Biochemist: The target is a CARD domain-containing protein from Carangaria.

Target sequence: MASKNLASVRTDFIDSVSEPLLHKLLDKLLECKVVTQDELEDAGTQKTRADKARVVINTVLRKGPKACAALIAALCEEDQCLSTKLKLM

Starting nanobody, numbered sequentially: QVQLVESGGALVQPGGSLRLSCAASGFTSPILVARWYRQAPGKEREWVAGMLVSKGRTSYEDSVKGRFTISRDDARNTVYLQMNSLKPEDTAVYYCNVLSDNDYWGQGTQVTVSS

Co-folded model of the target and the binder:
């Protein structure tokens, strides 16, 4: 299950994702219509990288398997090292 | 109906080779990532290899690097795992997994490496 797979690495994702990567992921998720402009802006109001990462992954997990698959694929595309380390590749 | 059908599992001697196939059908959304997992008796299922389909980019579990190769034939909508230099430790049921609009799993195919 894409949702279960992503949920299992939630902490590691939050700890490892850079702010530039988060911006790239959000742009792709908006492009795919997985997140709304409001959700992108909400992530943007977070003061720390980790809180931004939490908002991103929590939003995606809440939206279900198709949203989770989109984030996983975007991560695989944008950061092979991290996606391999997280066993999402 | 989405289907993944694995084939190619067999009994082979150590040092031998096998190619596993995973035929995908019934998908209406693009396949984004293709993967192989395996499960040995009494152990948890473990990730073996993965491919980002759009870029052809691959990654592997350390214990199989240099011996196993994941590949895909777009024309046949089939994912492969070429397994070379097989060891008894590779004995497991091998599962195909694809990421599309969700994760999908095949039924598994048995690989046994034994004298």
């Amino acid at each position: 299950m894409a949702s279960k797979n992503l949920a299992s690495v939630r902490t590691d994702f939050i700890d490892s994702v850079s702010e530039p990567l988060l911006h790239k992921l959000l742009d792709k998720l908006l492009e795919c219509k997985v997140v709304t402009q409001d959700e992108l802006e909400d992530a943007g109001t977070q003061k720390t990288r980790a809180d931004k990462a939490r908002v991103v992954i929590n939003t995606v997990l809440r939206k279900g398997p198709k949203a989770c698959a989109a984030l996983i694929a975007a991560l695989c595309e944008e950061d092979q090292c991290l996606s391999t380390k997280l066993k999402l590749m | 109906q989405v289907q993944l059908v694995e084939s190619g599992g067999a009994l082979v001697q150590p040092g031998g080779s096998l190619r596993l196939s995973c035929a995908a059908s019934g998908f209406t959304s693009p396949i984004l990532v293709a993967r192989w997992y395996r499960q040995a008796p009494g152990k948890e299922r473990e990730w073996v290899a993965g491919m980002l389909v759009s870029k052809g980019r691959t990654s592997y579990e350390d214990s199989v690097k240099g011996r196993f190769t994941i590949s895909r034939d777009d024309a046949r909508n089939t994912v492969y795992l070429q397994m070379n230099s097989l060891k008894p430790e590779d004995t497991a049921v091998y599962y195909c997994n694809v990421l599309s609009d969700n994760d999908y799993w095949g039924q598994g195919t048995q690989v046994t490496v034994s004298s």

Structural biologist: All structures and effects on binding here are computed predictions of the interface, not measurements.

Biochemist: What does D101Y in CDR3 do?

Structural biologist: It ranks far worse than the starting design. The binder's Asp101 rests against the target's Lys66, and their backbones share a hydrogen bond. With tyrosine, no reliable binding arrangement emerges. Losing an acid beside a lysine may matter, as may the added bulk.

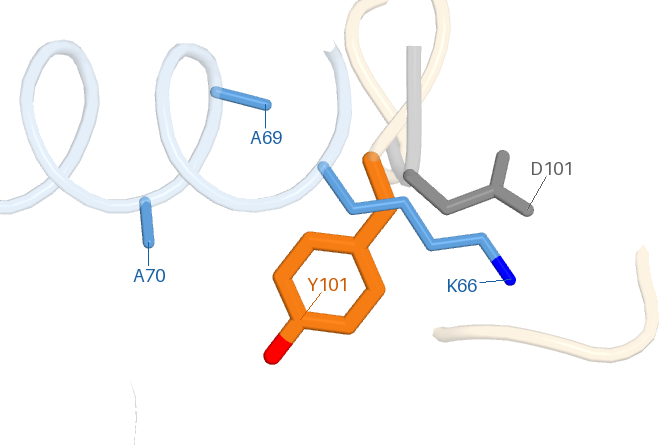
D101Y near target Lys66, Ala69 and Ala70, with the old side chain gray, the new one orange and target residues blue. Here and below, any dashes link polar atoms that lie close in one sampled model; the description keeps to bonds found in a majority of the models.

Biochemist: How about S59N/D103T?

Structural biologist: The pair is predicted to be strongly deleterious. In the binder, Ser59 of CDR2 hydrogen-bonds to the target's Thr84, and Asp103 of CDR3 to the backbone of target Met1 and Ala2. The variant cannot be placed reliably, and either substitution could be responsible.

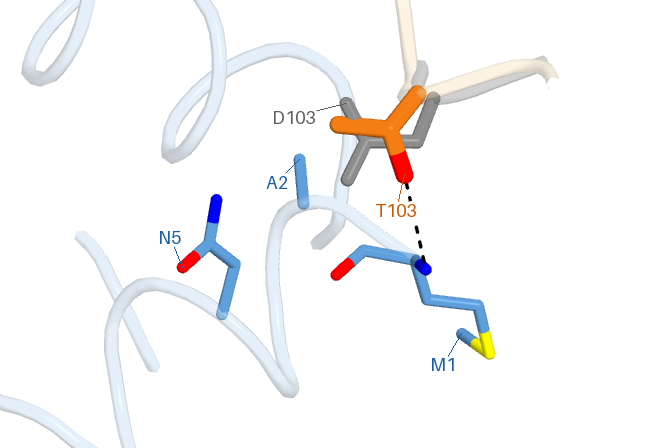
D103T beside target Met1, Ala2 and Asn5.

Biochemist: And L52I/D101A?

Structural biologist: This also ranks far worse. The binder's Leu52, in CDR2, lies against target Cys76, Glu77 and Met89. Isoleucine branches closer to the backbone, while alanine removes the acid near target Lys66. With the complex left uncertain, the contacts cannot separate these effects.

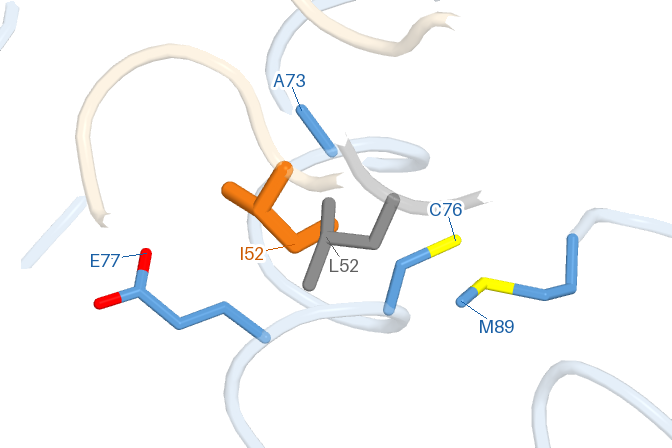
L52I among target Ala73, Cys76, Glu77 and Met89.

Biochemist: What happens with V33L in CDR1?

Structural biologist: It ranks better and becomes the best design so far. Valine only grazes the target's Cys76 and Met89, whereas the longer leucine settles against both. Binder Trp47 and Ser59 also gain contact with Met89, although binder Arg35 loses its hydrogen bond to that residue's backbone. Leucine probably fills spare hydrophobic space.

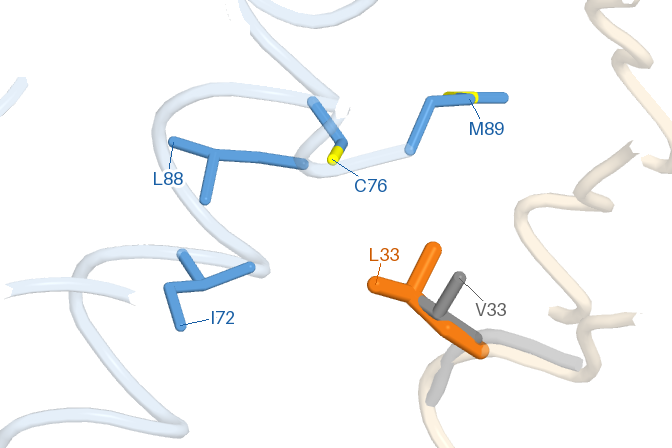
V33L facing target Ile72, Cys76, Leu88 and Met89.

Biochemist: With Leu33 in place, how does L32V/N102Y fare?

Structural biologist: It is predicted to be highly damaging. Valine in CDR1 keeps leucine's contact with target Ala73, and tyrosine in CDR3 keeps asparagine's with target Pro65 while adding Lys66. Elsewhere, despite some new contacts, binder Leu52 and Lys55 leave target Glu77, and binder Trp47 leaves target Met89. Those losses may explain the result, but neither substitution is isolated.

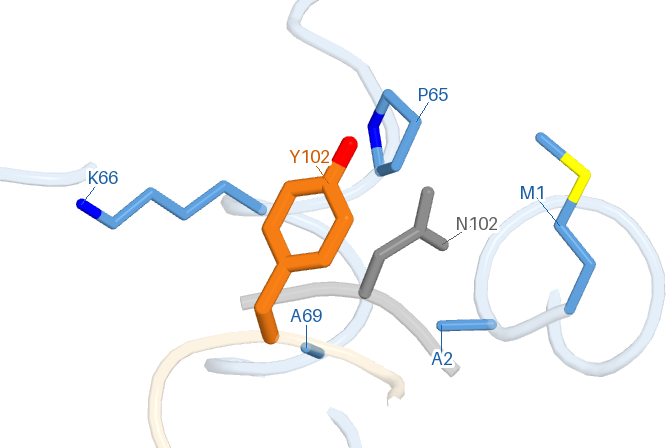
N102Y near target Ala2, Pro65, Lys66 and Ala69.

Biochemist: What about G50D/D103N?

Structural biologist: That ranks far below the best design so far, with no dependable model of the complex. The binder's Gly50, in CDR2, just brushes target Met89, so aspartate would put a charge beside a hydrophobic side chain. Asparagine meanwhile removes the charge facing target Met1 and Ala2. Both could contribute.

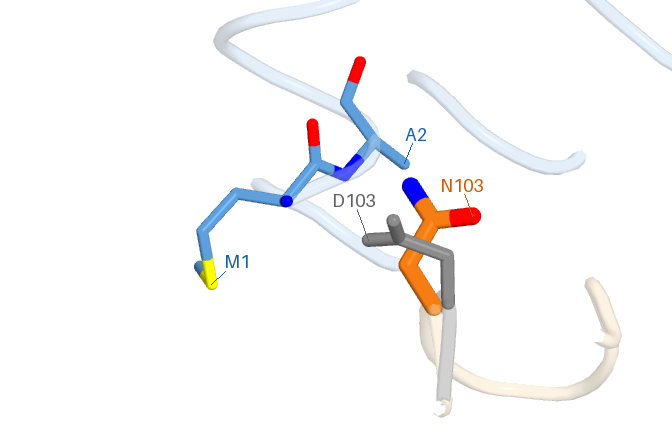
D103N near target Met1 and Ala2, with the variant laid onto the earlier design's pose.

Biochemist: How does R57F/L99F rank?

Structural biologist: Worse. In CDR2, Arg57 hydrogen-bonds to the backbone of target Cys76 and Glu77; phenylalanine cannot, and simply lies against Glu77 and Gln80. In CDR3, Phe99 keeps leucine's contacts with target Ala69 and Ile72 and adds Ala2. There are gains elsewhere, but binder Trp47 loses its packing against target Lys87 and Met89, and binder Thr58 its bond to target Gln80. The rings may disturb the overall fit.

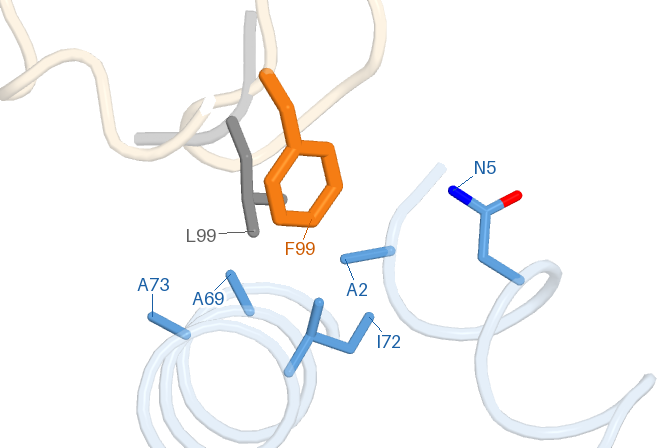
L99F near target Ala2, Ala69, Ile72 and Ala73.

Biochemist: And L52S/D101F?

Structural biologist: The prediction is strongly deleterious. Serine offers little of leucine's hydrophobic surface to target Cys76, Glu77 and Met89, and phenylalanine replaces the acid beside target Lys66. No trustworthy arrangement is found, so I cannot divide the blame.

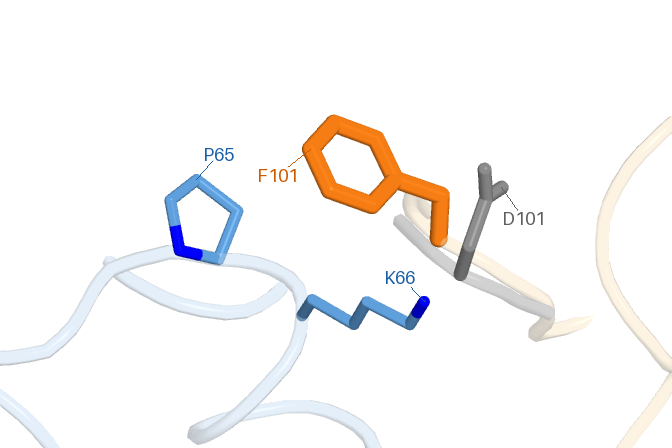
D101F beside target Pro65 and Lys66.

Biochemist: What does D103N do alone?

Structural biologist: It ranks worse. Asparagine still touches target Met1, but trades aspartate's hydrogen bonds with the Met1 and Ala2 backbone for bonding to target Asn5. The side chains are similar in shape, which suggests that a carboxylate suits this end of the target better than an amide, which accepts hydrogen bonds less strongly.

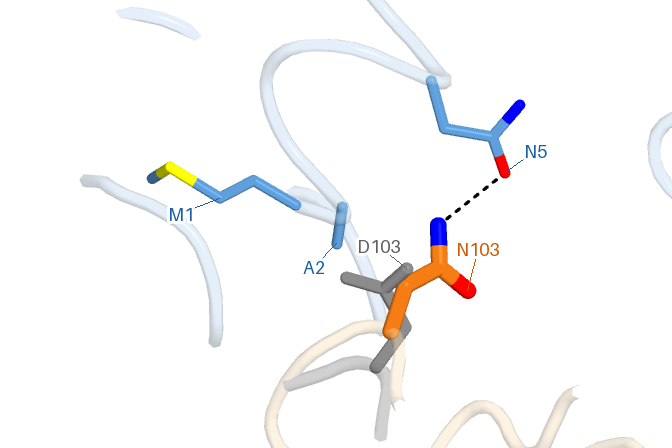
D103N with target Met1, Ala2 and Asn5.

Biochemist: And L52F by itself?

Structural biologist: It is predicted to be very damaging. The ring keeps contact with target Cys76 and Glu77 but not Met89, and the binder shifts. Binder Tyr37 now reaches Met89, while binder Trp47 loses its bond to the Met89 backbone and binder Lys55 leaves Glu77. The ring seems too bulky for the original fit.

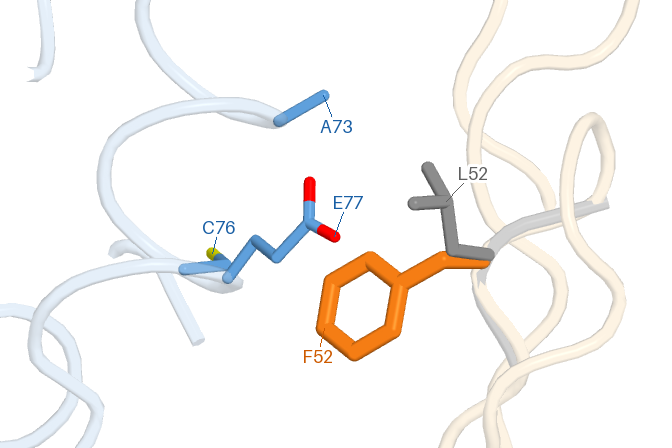
L52F near target Ala73, Cys76 and Glu77, with the old binder laid onto the new pose.

Biochemist: What comes of R35V/D101A?

Structural biologist: It ranks far worse, and the binder's placement is uncertain. Arg35, in CDR1, hydrogen-bonds to target Asn5 and the Leu88 backbone while lying along Met89. Valine has neither that reach nor the polar tip. Since the acid at binder position 101 goes too, the cause is not isolated.

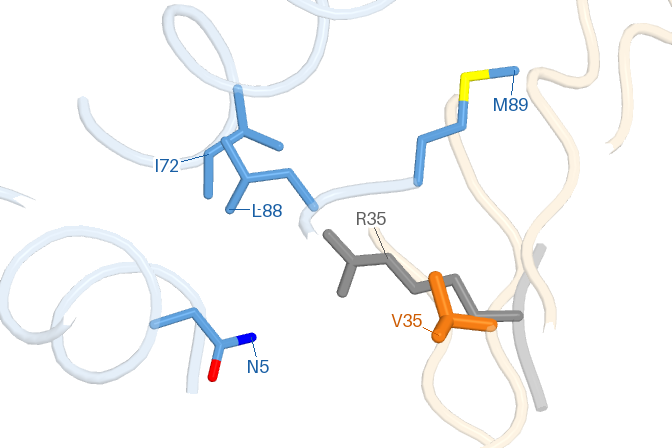
R35V near target Asn5, Ile72, Leu88 and Met89.

Biochemist: How about N102D/D103G?

Structural biologist: This pair is predicted to be beneficial and is carried forward with Leu33. The binder's Asp102 keeps asparagine's contact with target Pro65 and adds a hydrogen bond to the target's Ala2 backbone. Gly103 gives up aspartate's bonds and only skims Met1 and Ala2. The acid has effectively moved one position, perhaps taking over the same job, though neither substitution can be credited alone.

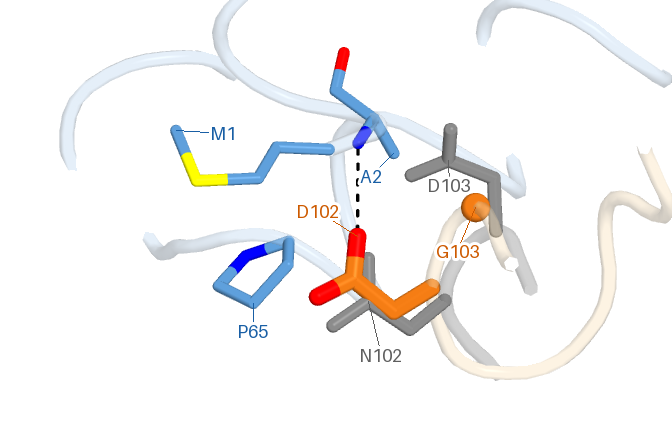
N102D/D103G beside target Met1, Ala2 and Pro65.

Biochemist: From there, what does L99W/G103V do?

Structural biologist: It ranks far worse, yielding no convincing complex. Tryptophan may crowd the helix surface at target Ala69 and Ile72 where leucine sits. Valine may stiffen CDR3, and its side chain cannot hydrogen-bond to target Met1 or Ala2. Either explanation remains possible.

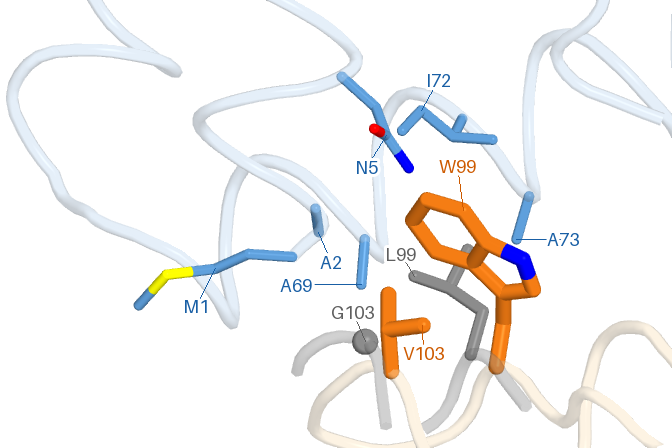
L99W/G103V near target Met1, Ala2, Ala69 and Ile72.

Biochemist: And L33Y/S59Q?

Structural biologist: These are predicted to be strongly deleterious together. Binder Leu33 fits against target Cys76 and Met89, while binder Ser59 hydrogen-bonds to target Gln80 and Thr84 and touches Met89. Both replacements are larger and might overfill this region, but the variant's structure is too uncertain to show it.

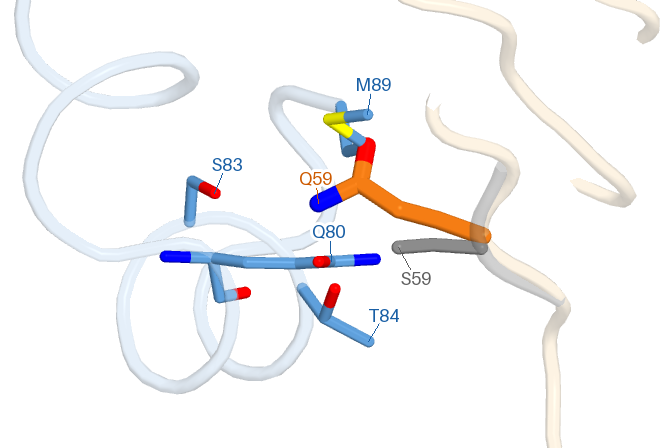
S59Q near target Gln80, Thr84 and Met89, with the variant laid onto the earlier design's pose.

Biochemist: What is predicted for R35A?

Structural biologist: It ranks far worse. Arginine links target Asn5, Leu88 and Met89, whereas alanine makes no lasting contact. Binder Trp47 also loses its hydrogen bond to target Met89, and binder Thr58 and Ser59 lose theirs to target Gln80. I infer that arginine helps hold the surrounding interface in place.

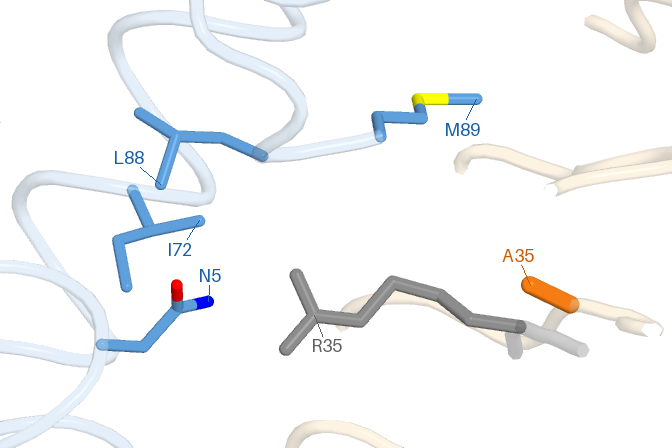
R35A facing target Asn5, Ile72, Leu88 and Met89.

Biochemist: How does G50L fare?

Structural biologist: It is predicted to be highly damaging. Leucine reaches target Cys76 and Met89, where glycine hardly makes contact. However, binder Leu33 loses Met89, binder Arg35 loses its bond to target Asn5, and binder Lys55 approaches the like charge of target Lys28. A side chain here apparently takes space its neighbors need.

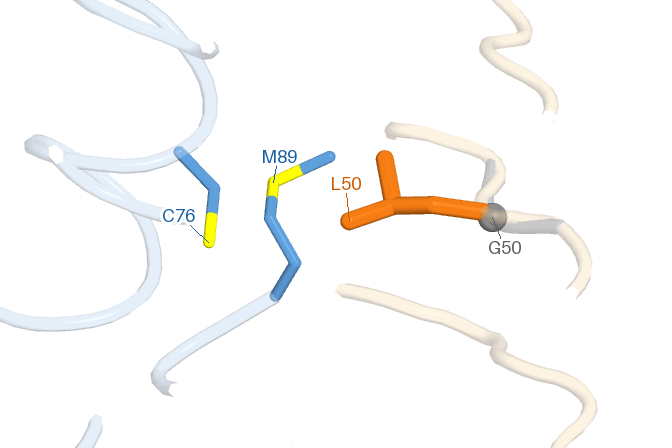
G50L near target Cys76 and Met89, with the old binder laid onto the new pose.

Biochemist: What about R57L/G103D?

Structural biologist: That is predicted to be advantageous, making it the best design so far. The binder's Leu57 keeps arginine's contact with target Gln80 but drops the bond to the Glu77 backbone, and binder Leu52 loses touch with target Met89. The restored Asp103 hydrogen-bonds to the backbone of target Met1 and Ala2, now alongside binder Asp102. That may drive the gain, but leucine's share is unknown.

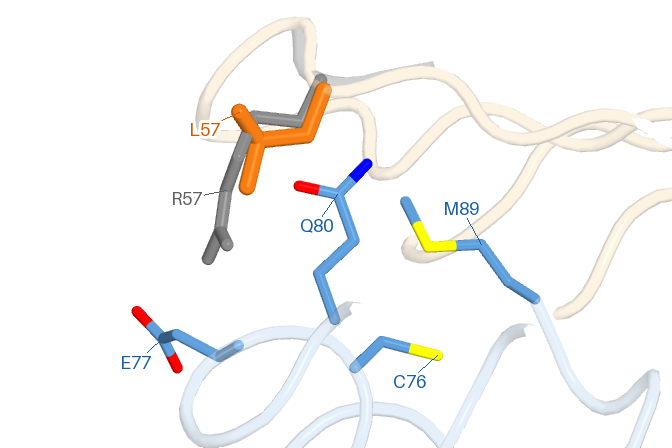
R57L near target Cys76, Glu77, Gln80 and Met89.

Biochemist: On that background, how does S59I/D101I rank?

Structural biologist: Far worse. Binder Ile59 touches target Gln80 and Met89 but lacks serine's hydrogen bonds to Gln80 and Thr84. Binder Ile101 stays against target Lys66 without the backbone bond, and binder Arg35 loses target Asn5. Hydrophobic contact seems a poor replacement for these polar links, though the substitutions cannot be separated.

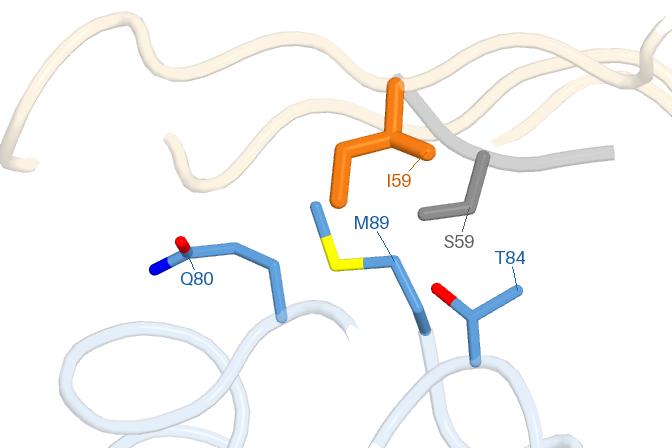
S59I beside target Gln80, Thr84 and Met89.

Biochemist: And S54N/D101Y?

Structural biologist: The pair is predicted to be strongly deleterious. Neither serine nor asparagine at CDR2 position 54 engages the target consistently. Binder Tyr101 touches target Lys66 but loses the backbone bond, and binder Arg35 and Trp47 lose contacts as well. Tyrosine is the likelier cause, since D101Y alone also ranks far worse on the starting design.

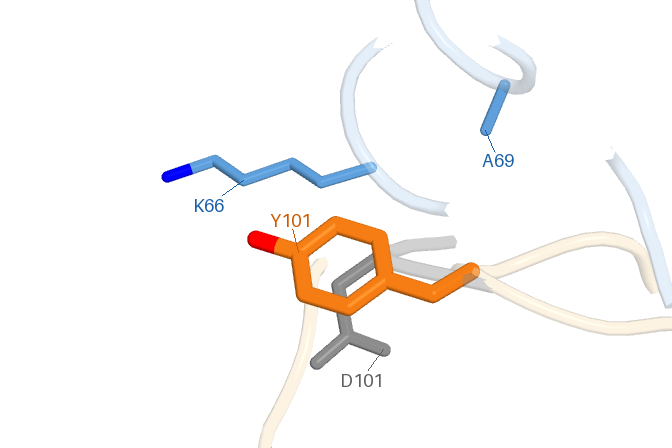
D101Y beside target Lys66 and Ala69.

Biochemist: Which design is best overall?

Structural biologist: The one carrying V33L/R57L/N102D, with Asp103 back as it began. It ranks far better than the start, and its interface is predicted with confidence.

Final sequence: QVQLVESGGALVQPGGSLRLSCAASGFTSPILLARWYRQAPGKEREWVAGMLVSKGLTSYEDSVKGRFTISRDDARNTVYLQMNSLKPEDTAVYYCNVLSDDDYWGQGTQVTVSS

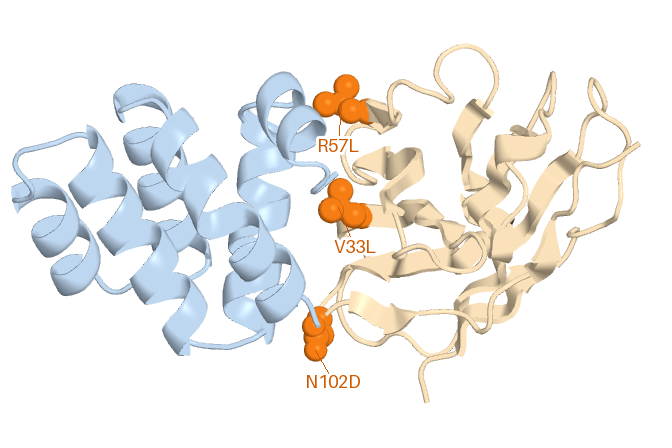
The final complex, with the target pale blue, the binder pale orange and side chains that differ from the start as orange spheres.

Biochemist: So what does this target want from a binder?

Structural biologist: The predictions favor a close, moderately sized hydrophobic fit around the target's Cys76 and Met89. On the binder, that means leucine at 33 and 52, glycine at 50 to leave room, and the framework's Trp47 against Met89. Binder Leu32 and Leu99 cover the helix bearing target Ala69, Ile72 and Ala73.

Around that patch, they favor specific polar links. The binder's long Arg35 reaches target Asn5 and Leu88, and its small Ser59 bonds to target Gln80 and Thr84, with binder Leu57 and Thr58 also meeting Gln80. In CDR3 they favor aspartates: 101 beside target Lys66, and 102 and 103 bonding to the backbone at the target's amino terminus.

The clearest things to avoid in the binder are shortening Arg35, putting leucine at 50 or an aromatic ring at 52, and swapping Asp101 for tyrosine or Asp103 for asparagine. Other replacements at 101, and those at 32, 59 and 99, also rank worse, but only appear in pairs, so those warnings are less certain.